# Side-chain substitutions in a minibinder against a bacterial ABC transporter ATP-binding protein

The starting design is an 88-residue helical minibinder, and it has no well-defined position on its target, the ATP-binding protein of a bacterial ABC transporter. All structures and outcomes here are predictions from a structural model, plausible but untested by experiment.

Target sequence: MTETSSKQSQGQSQSQSRSGKQVPLLKVENLSVEFGPKDRPIRVVNGVSFEIAAGGAVGIVGESGSGKSITSLATMGLIPMPPGRIAEGRVELEGVNLLELPRSKMPEIRGRDIAMIFQEPMSSLNPVMTIGDQIGEAIKLHQKSSREERRARIIELLKLVGMPDPEKRIEAYPHQFSGGMRQRVMIAMAVACNPKLLIADEPTTALDVTIQAQVLELMKKVRRELNTAVLLISHDLGVVADIAERVIVMYAGRVVEDGDVRTIFRNPGHPYTRGLLQSVPKLKDDRKRLYQIPGSVPLAGTVKQGCPFYARCGDRIDKCAQMMPPMFTLATRQKTACWVSAGATS

Starting binder sequence: MRKRRDFKEFLKEFVAYLKRIAKFDPAGGEGYKKFEKKLEELAEKVNNEEEFEDILEELLEIADEFPMPRYLREFLTIFIVIWLARNR

Here is the predicted structure of the unmutated complex.
Amino acid sequence: MTETSSKQSQGQSQSQSRSGKQVPLLKVENLSVEFGPKDRPIRVVNGVSFEIAAGGAVGIVGESGSGKSITSLATMGLIPMPPGRIAEGRVELEGVNLLELPRSKMPEIRGRDIAMIFQEPMSSLNPVMTIGDQIGEAIKLHQKSSREERRARIIELLKLVGMPDPEKRIEAYPHQFSGGMRQRVMIAMAVACNPKLLIADEPTTALDVTIQAQVLELMKKVRRELNTAVLLISHDLGVVADIAERVIVMYAGRVVEDGDVRTIFRNPGHPYTRGLLQSVPKLKDDRKRLYQIPGSVPLAGTVKQGCPFYARCGDRIDKCAQMMPPMFTLATRQKTACWVSAGATS
Amino acid sequence: MRKRRDFKEFLKEFVAYLKRIAKFDPAGGEGYKKFEKKLEELAEKVNNEEEFEDILEELLEIADEFPMPRYLREFLTIFIVIWLARNR
Repeated sequence: MTETSSKQSQGQSQSQSRSGKQVPLLKVENLSVEFGPKDRPIRVVNGVSFEIAAGGAVGIVGESGSGKSITSLATMGLIPMPPGRIAEGRVELEGVNLLELPRSKMPEIRGRDIAMIFQEPMSSLNPVMTIGDQIGEAIKLHQKSSREERRARIIELLKLVGMPDPEKRIEAYPHQFSGGMRQRVMIAMAVACNPKLLIADEPTTALDVTIQAQVLELMKKVRRELNTAVLLISHDLGVVADIAERVIVMYAGRVVEDGDVRTIFRNPGHPYTRGLLQSVPKLKDDRKRLYQIPGSVPLAGTVKQGCPFYARCGDRIDKCAQMMPPMFTLATRQKTACWVSAGATS
Repeated sequence: MRKRRDFKEFLKEFVAYLKRIAKFDPAGGEGYKKFEKKLEELAEKVNNEEEFEDILEELLEIADEFPMPRYLREFLTIFIVIWLARNR
């Protein structure tokens, strides 16, 4: 309690200052997530740190198994416990450590302050309810409002997400919509209470390219008009570059690169990031086949020492097998966990 | 016998987790209930004479059949790895 209060007070003091530094909306510090027995744990997230400014946009990228989704779920208190646990770290929303909140307080955060959308959720929309009723229930969970106020808000939300003829569409059922329109309804539900942060986990992967572009433009619009910060989780750097200002690259449960999106695209510091960029279609290869990084992400808990990318890295040196690289700040200002990029030669 | 009991408990823990996250899915929980039911049916088979290999294969088929968020696939993989490590 006392230590948490001290940290929150310092964060609030910085946010009140006009010195140019503000308290971040979300601050994740040294977050580690483990599964299994305490005497033989499998650590799937290892010392992850990042921040999101109010109204900002951050992308987390990595292959399946990198820990990116688990990181977002840990911030929401949604890790299965048991067999999971938060081994260390802090997750602060506006200075308040969410990991220390009573369980009774977390429902107030979810849906109101932090909203989530997921790729291919198992129950995308309730088929026996109109979309208006479903959005209305999301509003009722967190706000006191009359029926008339809710209806007006629902119509406003449907307009925000670009639904044609919202006064008629409010009465429609999910089967009367295309996949792209269903995704717009899901976004409207997620932002119905004007959350401070929207976490979007692979929100476009199941969509064709045209619908994908429309959903990404909608997320930008939501960010602008509602001043909602965005955390985008994706395996596709191109998708992240379209919306995010900052990129966090994760590999095998660790942050391996962190920097401005333009810097990362122009000068990737980590060999893994370089490989991910070679997989993006807009690179200067006219060939029809896209590059894929050879090998696969190691199973959690199987890399015992050294750089987790060692086995797949074409730039590896002996030191990479022996010592885990710390995050180095490069001349271009990004941070990378790579001995070679930091100048090591043996 | 210990391997069968551990695997049944693993499935029960995963189902309990599904029920918790269904509460926080803004679209509701109907798809989670169908997946839960399939996993509960599989858990009942664990006490039978079926080979564990066949039960694990059926678990993977169920996971492929249901459109699930990527994070659930990651958790399922982690649960399987934990179970295999305990039963070497």

Each variant is made from the working design, meaning the best design so far, and is compared with it. Substitutions are always in the binder, and target residues are identified as such.

## Y32V and E74N

For binding to the target, Y32V with E74N is predicted to be harmful. Helix 2 trades an aromatic ring for a small branched side chain, and helix 4 loses a negative charge. Valine and asparagine are both relatively poor helix formers, which may contribute, but neither design is placed reliably enough to compare contacts. Both substitutions are dropped.

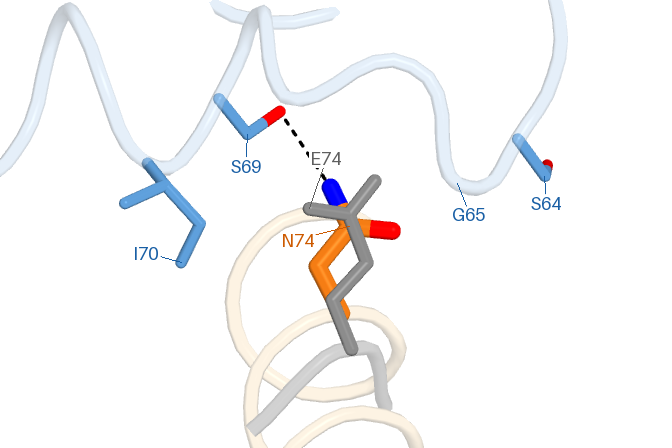
E74N is shown near target S64, G65, S69 and I70, with the old side chain in gray, the new one in orange and target residues in blue. In every panel, a dashed line is a polar contact in that particular model; a bond that most other predictions lack is treated as absent in the text.

## Y32A and P67I

Where Y32A and P67I are made, the binder's predicted affinity slips. Alanine removes the ring at position 32, while isoleucine frees a loop backbone that proline had restrained. Either change could be costly, and the uncertain placement offers no way to choose. The starting design remains the working design.

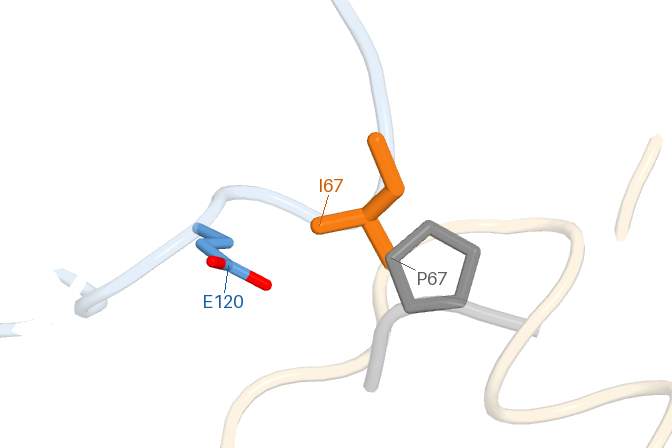
P67I is shown with target E120.

## E74K

The E74K variant is predicted to bind more loosely than the working design. This single substitution reverses a charge on helix 4, so the loss belongs to position 74. Both variants that remove this glutamate fare worse, suggesting that the acid is useful, although no dependable contact shows why. E74 stays.

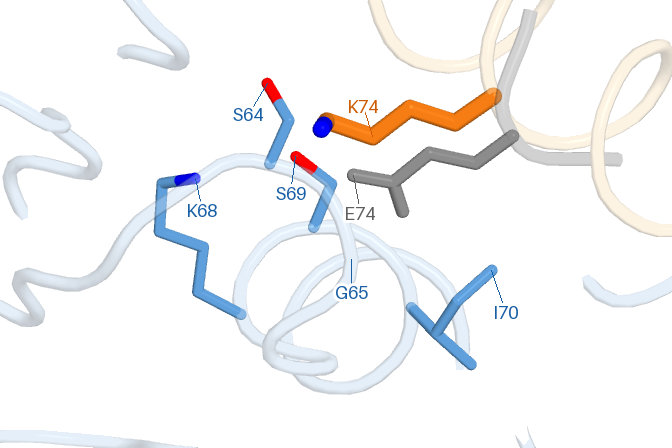
E74K is shown with target S64, G65, K68, S69 and I70.

## I21Y

If we introduce I21Y, we can expect looser binding. A compact hydrophobic side chain on helix 1 becomes a larger ring with a polar hydroxyl. The position may not tolerate the added bulk or polarity, but with the binder's placement unresolved, this is an inference from chemistry alone. Isoleucine is retained.

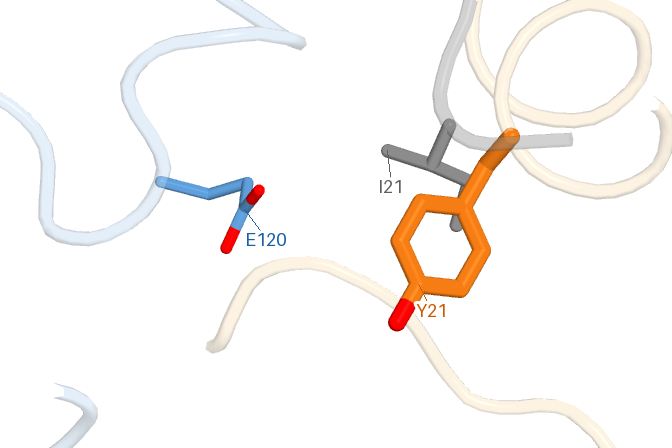
I21Y is shown with target E120, with the old binder laid onto the new pose.

## M68H and Y71M

Modelled engagement of the target by the M68H and Y71M variant is essentially unchanged. A loop methionine becomes a more polar histidine, and a tyrosine on helix 4 becomes a flexible, nonpolar methionine. The binder still finds no definite seat, and neither substitution is carried forward.

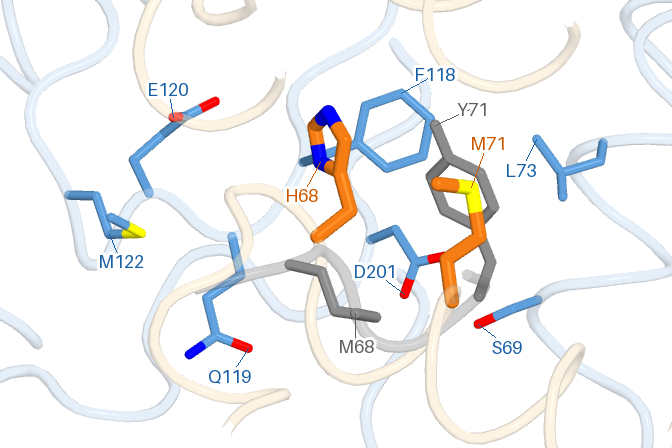
Y71M and M68H are shown with target S69, L73, F118, Q119, E120, M122 and D201.

## I21E and E30K

I21E with E30K appears detrimental to binding in the model. The first puts a charge at a hydrophobic position on helix 1, and the second reverses a charge on helix 2. Together with I21Y, the result is consistent with position 21 preferring an aliphatic side chain. However, E30K may share the blame, and there are no trustworthy contacts to consult. The pair is set aside.

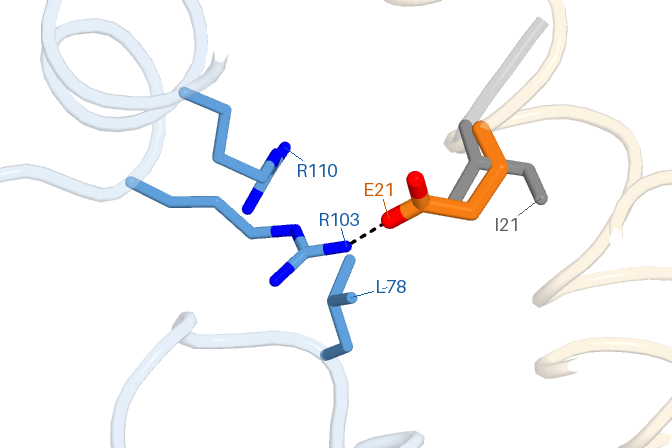
I21E is shown with target L78, R103 and R110, with the old binder laid onto the new pose.

## F24K

For predicted binding, F24K is harmful. Helix 1 exchanges a flat hydrophobic ring for a flexible, positively charged chain. Burying lysine is costly, so the result would make sense if position 24 needs to be shielded from water, though the placement is too uncertain to show this. F24 is kept.

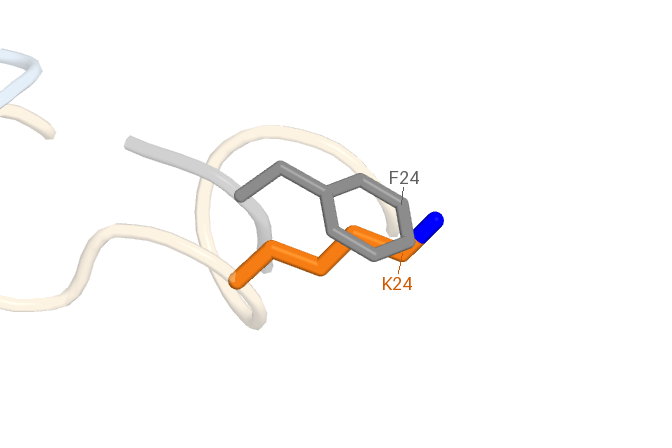
F24K is shown with the old binder laid onto the new pose and no target residue close enough to draw.

## E13K and F35M

With E13K and F35M in place, computed affinity falls. A charge is reversed on helix 1, and a rigid ring on helix 2 gives way to a more flexible hydrophobic chain. The cause could be electrostatics or packing, and without a settled interface it remains unexplained. Neither substitution is adopted.

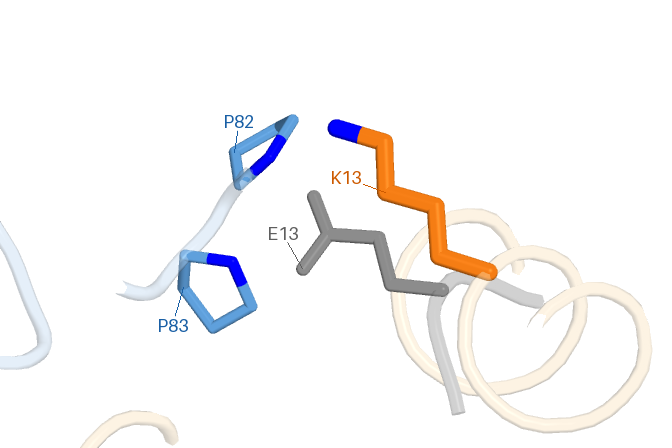
E13K is shown with target P82 and P83.

## Y71L and A85I

The Y71L and A85I variant is predicted to bind about as well as the working design. Both substitutions make helix 4 more hydrophobic, yet the binder's position stays ambiguous. Added hydrophobicity alone does not seem to be enough here, and the starting design is still the working design.

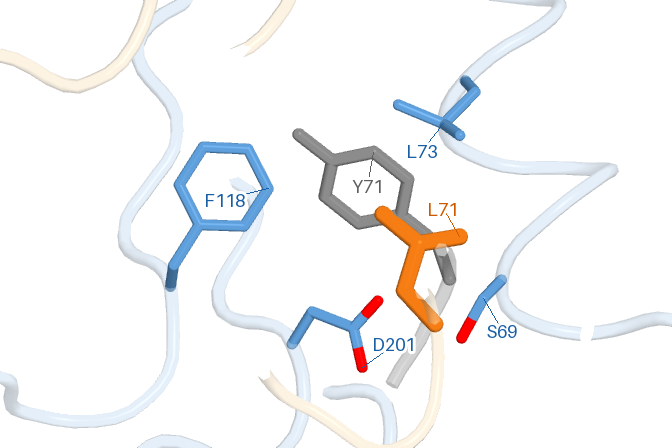
Y71L is shown with target S69, L73, F118 and D201.

## E30R and Y71F

If we introduce E30R and Y71F, the model predicts tighter binding. Where the starting design has no reliable contacts, this variant takes up a defined position. Binder R30 on helix 2 rests against target P127, and binder F71 on helix 4 meets target L73 and F118.

Phenylalanine keeps the ring of tyrosine but lacks its hydroxyl, which plausibly suits these nonpolar neighbors. Methionine and leucine also lack the hydroxyl, and their variants bring no gain, so ring shape may matter too. Alternatively, the benefit may come from arginine, whose long chain can lie along a proline ring. No variant separates the two substitutions, and both enter the working design.

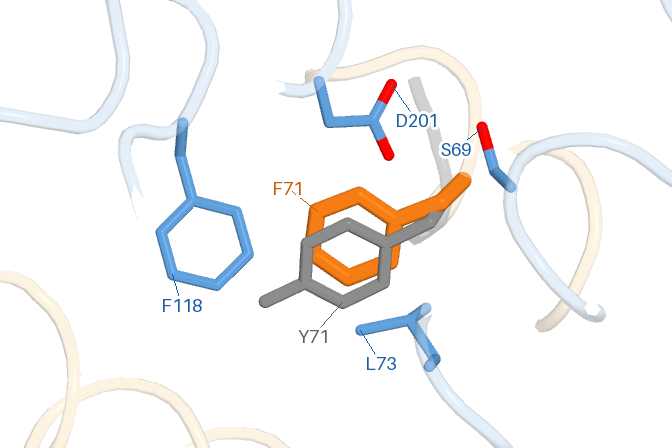
Y71F is shown with target S69, L73, F118 and D201.

## Y17W and F75I

Predicted engagement of the target intensifies with Y17W and F75I. On helix 1, binder Y17 forms a hydrogen bond to the backbone of target L78 and lies against target L78, I79 and P80. W17 preserves that bond, as its ring NH allows, and its packing narrows to target P80. On helix 4, binder F75 contacts target F35, I70, L73, I79 and P80, of which the smaller I75 retains F35, L73 and P80.

Both new residues touch fewer neighbors, so the contacts alone do not explain the gain. A better fit of shapes around target P80 is one possibility. The substitutions are carried forward together, with their individual contributions unknown.

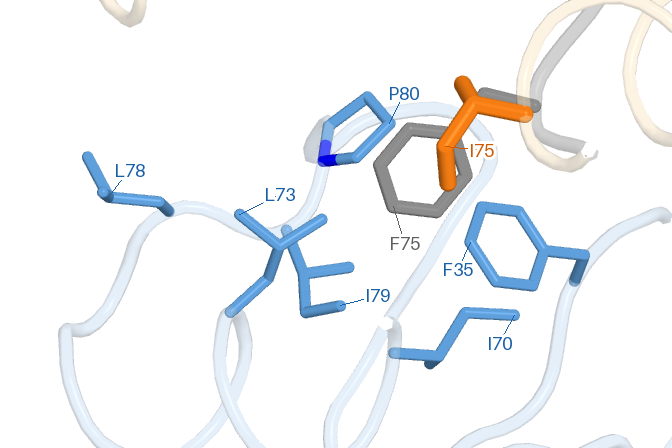
F75I is shown with target F35, I70, L73, L78, I79 and P80.

## E13S and Y32Q

E13S with Y32Q appears inconsequential for predicted binding. Binder E13 only grazes target P82 and P83, and serine still brushes P82. Binder Q32 leans on target M122 as tyrosine does, and adds a hydrogen bond between their backbones.

Elsewhere, binder G31 gains a backbone hydrogen bond with target M122, binder P26 reaches target F118, and binder F71 exchanges target F118 for M116. Meanwhile, binder A27 and R30 lose their respective contacts with target M186 and P127. These gains and losses may roughly cancel, and the working design keeps E13 and Y32.

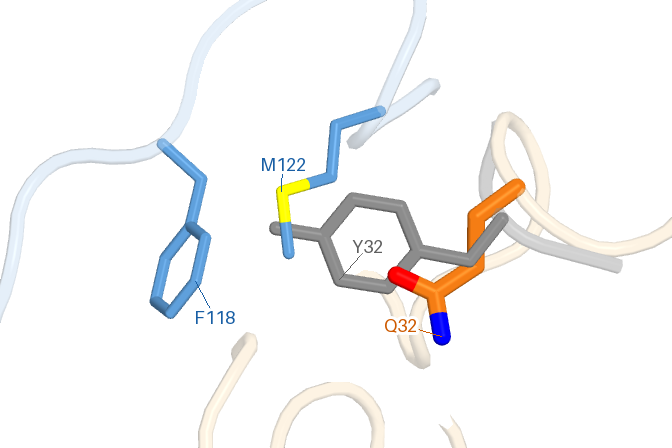
Y32Q is shown with target F118 and M122.

## R20L

The R20L variant is expected to bind more tightly than the working design. Binder R20 on helix 1 holds a positive charge close to another, that of target R103. Leucine removes this pairing and settles against target L78. The likely explanation is that a repulsion has been exchanged for a hydrophobic contact.

The surrounding interface also adjusts. Binder E13 now rests on target P82, binder P26 moves from target A190 to F118, and binder G31 forms a backbone hydrogen bond with target M122. Contacts from binder A27 to target M186 and from binder R70 to target H235 disappear. Because R20L is made alone, the net gain can be credited to it, and it joins the working design.

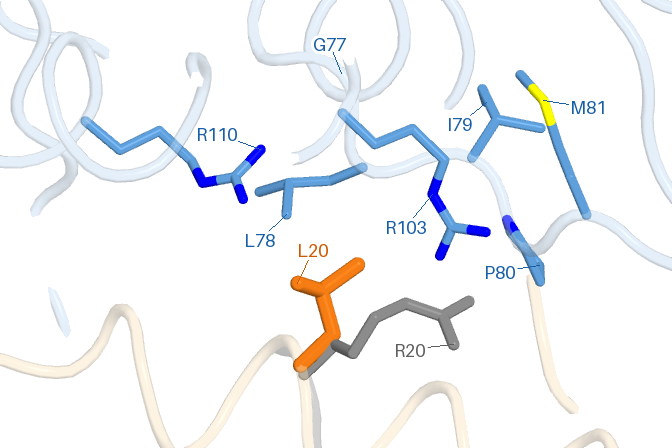
R20L is shown with target G77, L78, I79, P80, M81, R103 and R110.

## G28N and R70D

Where G28N and R70D are made, modelled affinity slips. Binder R70 on helix 4 lies against target E202 and forms a salt bridge with it. D70 makes a backbone hydrogen bond to target Q119, but it replaces that salt bridge with two neighboring negative charges.

In the loop, binder G28 has no lasting contact, whereas N28 touches target M122 and S123 and hydrogen-bonds to the latter's backbone. Binder A27, F71 and L72 also gain contacts, with target M186, F118 and M122 respectively. However, binder F24 and P26 both lose target F118, and binder D25 loses its hydrogen bond to target S123. The charge reversal is a plausible cause of the decline, but the disturbed loop could contribute too. Neither substitution is kept.

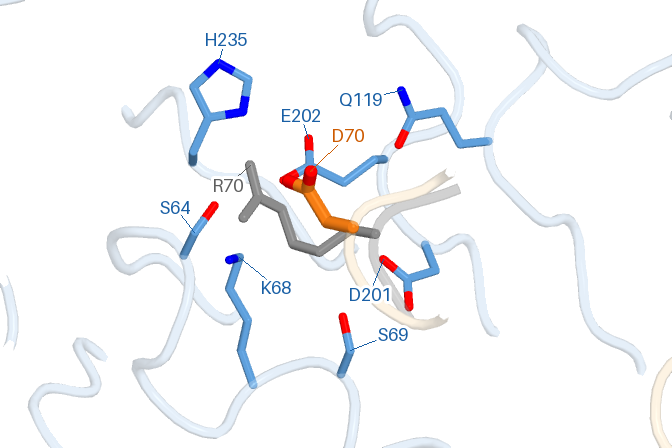
R70D is shown with target S64, K68, S69, Q119, D201, E202 and H235.

## The resulting design

The best design overall is the R20L variant, which carries Y17W, R20L, E30R, Y71F and F75I. It is predicted to bind far better than the starting design, and its interface is modelled with confidence.

Final binder sequence: MRKRRDFKEFLKEFVAWLKLIAKFDPAGGRGYKKFEKKLEELAEKVNNEEEFEDILEELLEIADEFPMPRFLREILTIFIVIWLARNR

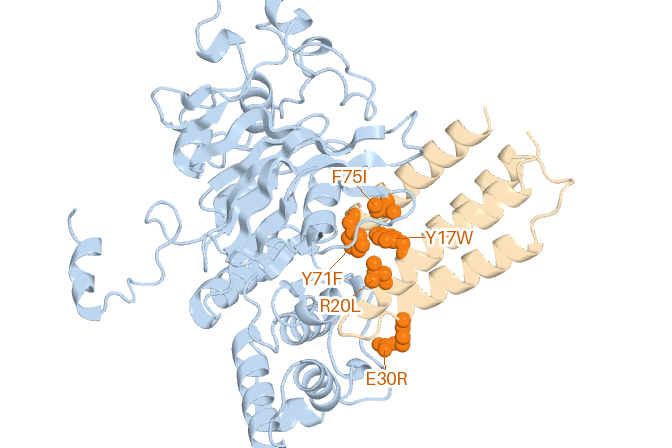
The whole final complex is shown with the target in pale blue, the binder in pale orange and the side chains that differ from the start as orange spheres.

## What this target wants from a binder

The predictions favor a broad hydrophobic face built from helices 1 and 4. On helix 1, binder W17, L20, I21 and F24 gather around target L78. Position 17 suits a ring that can donate a hydrogen bond to the target backbone, and position 20 suits leucine better than arginine. In the final complex, binder I21 also reaches target F118, while binder F24 lies among target M76, R110, A115, M116 and F118. In hindsight, this setting may explain why variants with polar or charged groups at 21 or 24 fare worse.

On helix 4, the favored design places binder F71 against target L73 and M116, and binder I75 against target F35, I70, L73 and P80. Binder I78, F79 and I82 extend this nonpolar face toward target G36 and P83. The support for a plain aromatic ring at 71 and a branched aliphatic chain at 75 comes from paired substitutions, as does that for W17 and R30.

A further patch centers on target M122, which is surrounded by binder Y32, F35, F66 and P69 and forms backbone hydrogen bonds with binder G31 and Y32. Glutamine seems tolerated at position 32, whereas the variants containing valine or alanine there fare worse, each alongside another change. Polar contacts complete the interface: binder D25 bonds to target S123, binder R30 now bonds to the backbone of target S124 and L125, and binder R70 pairs with target E202.

The predictions therefore favor keeping positions 21 and 24 nonpolar and position 70 positive. They argue against a positive charge beside target R103, a negative charge beside target E202 and, for reasons the contacts do not reveal, lysine at binder position 74.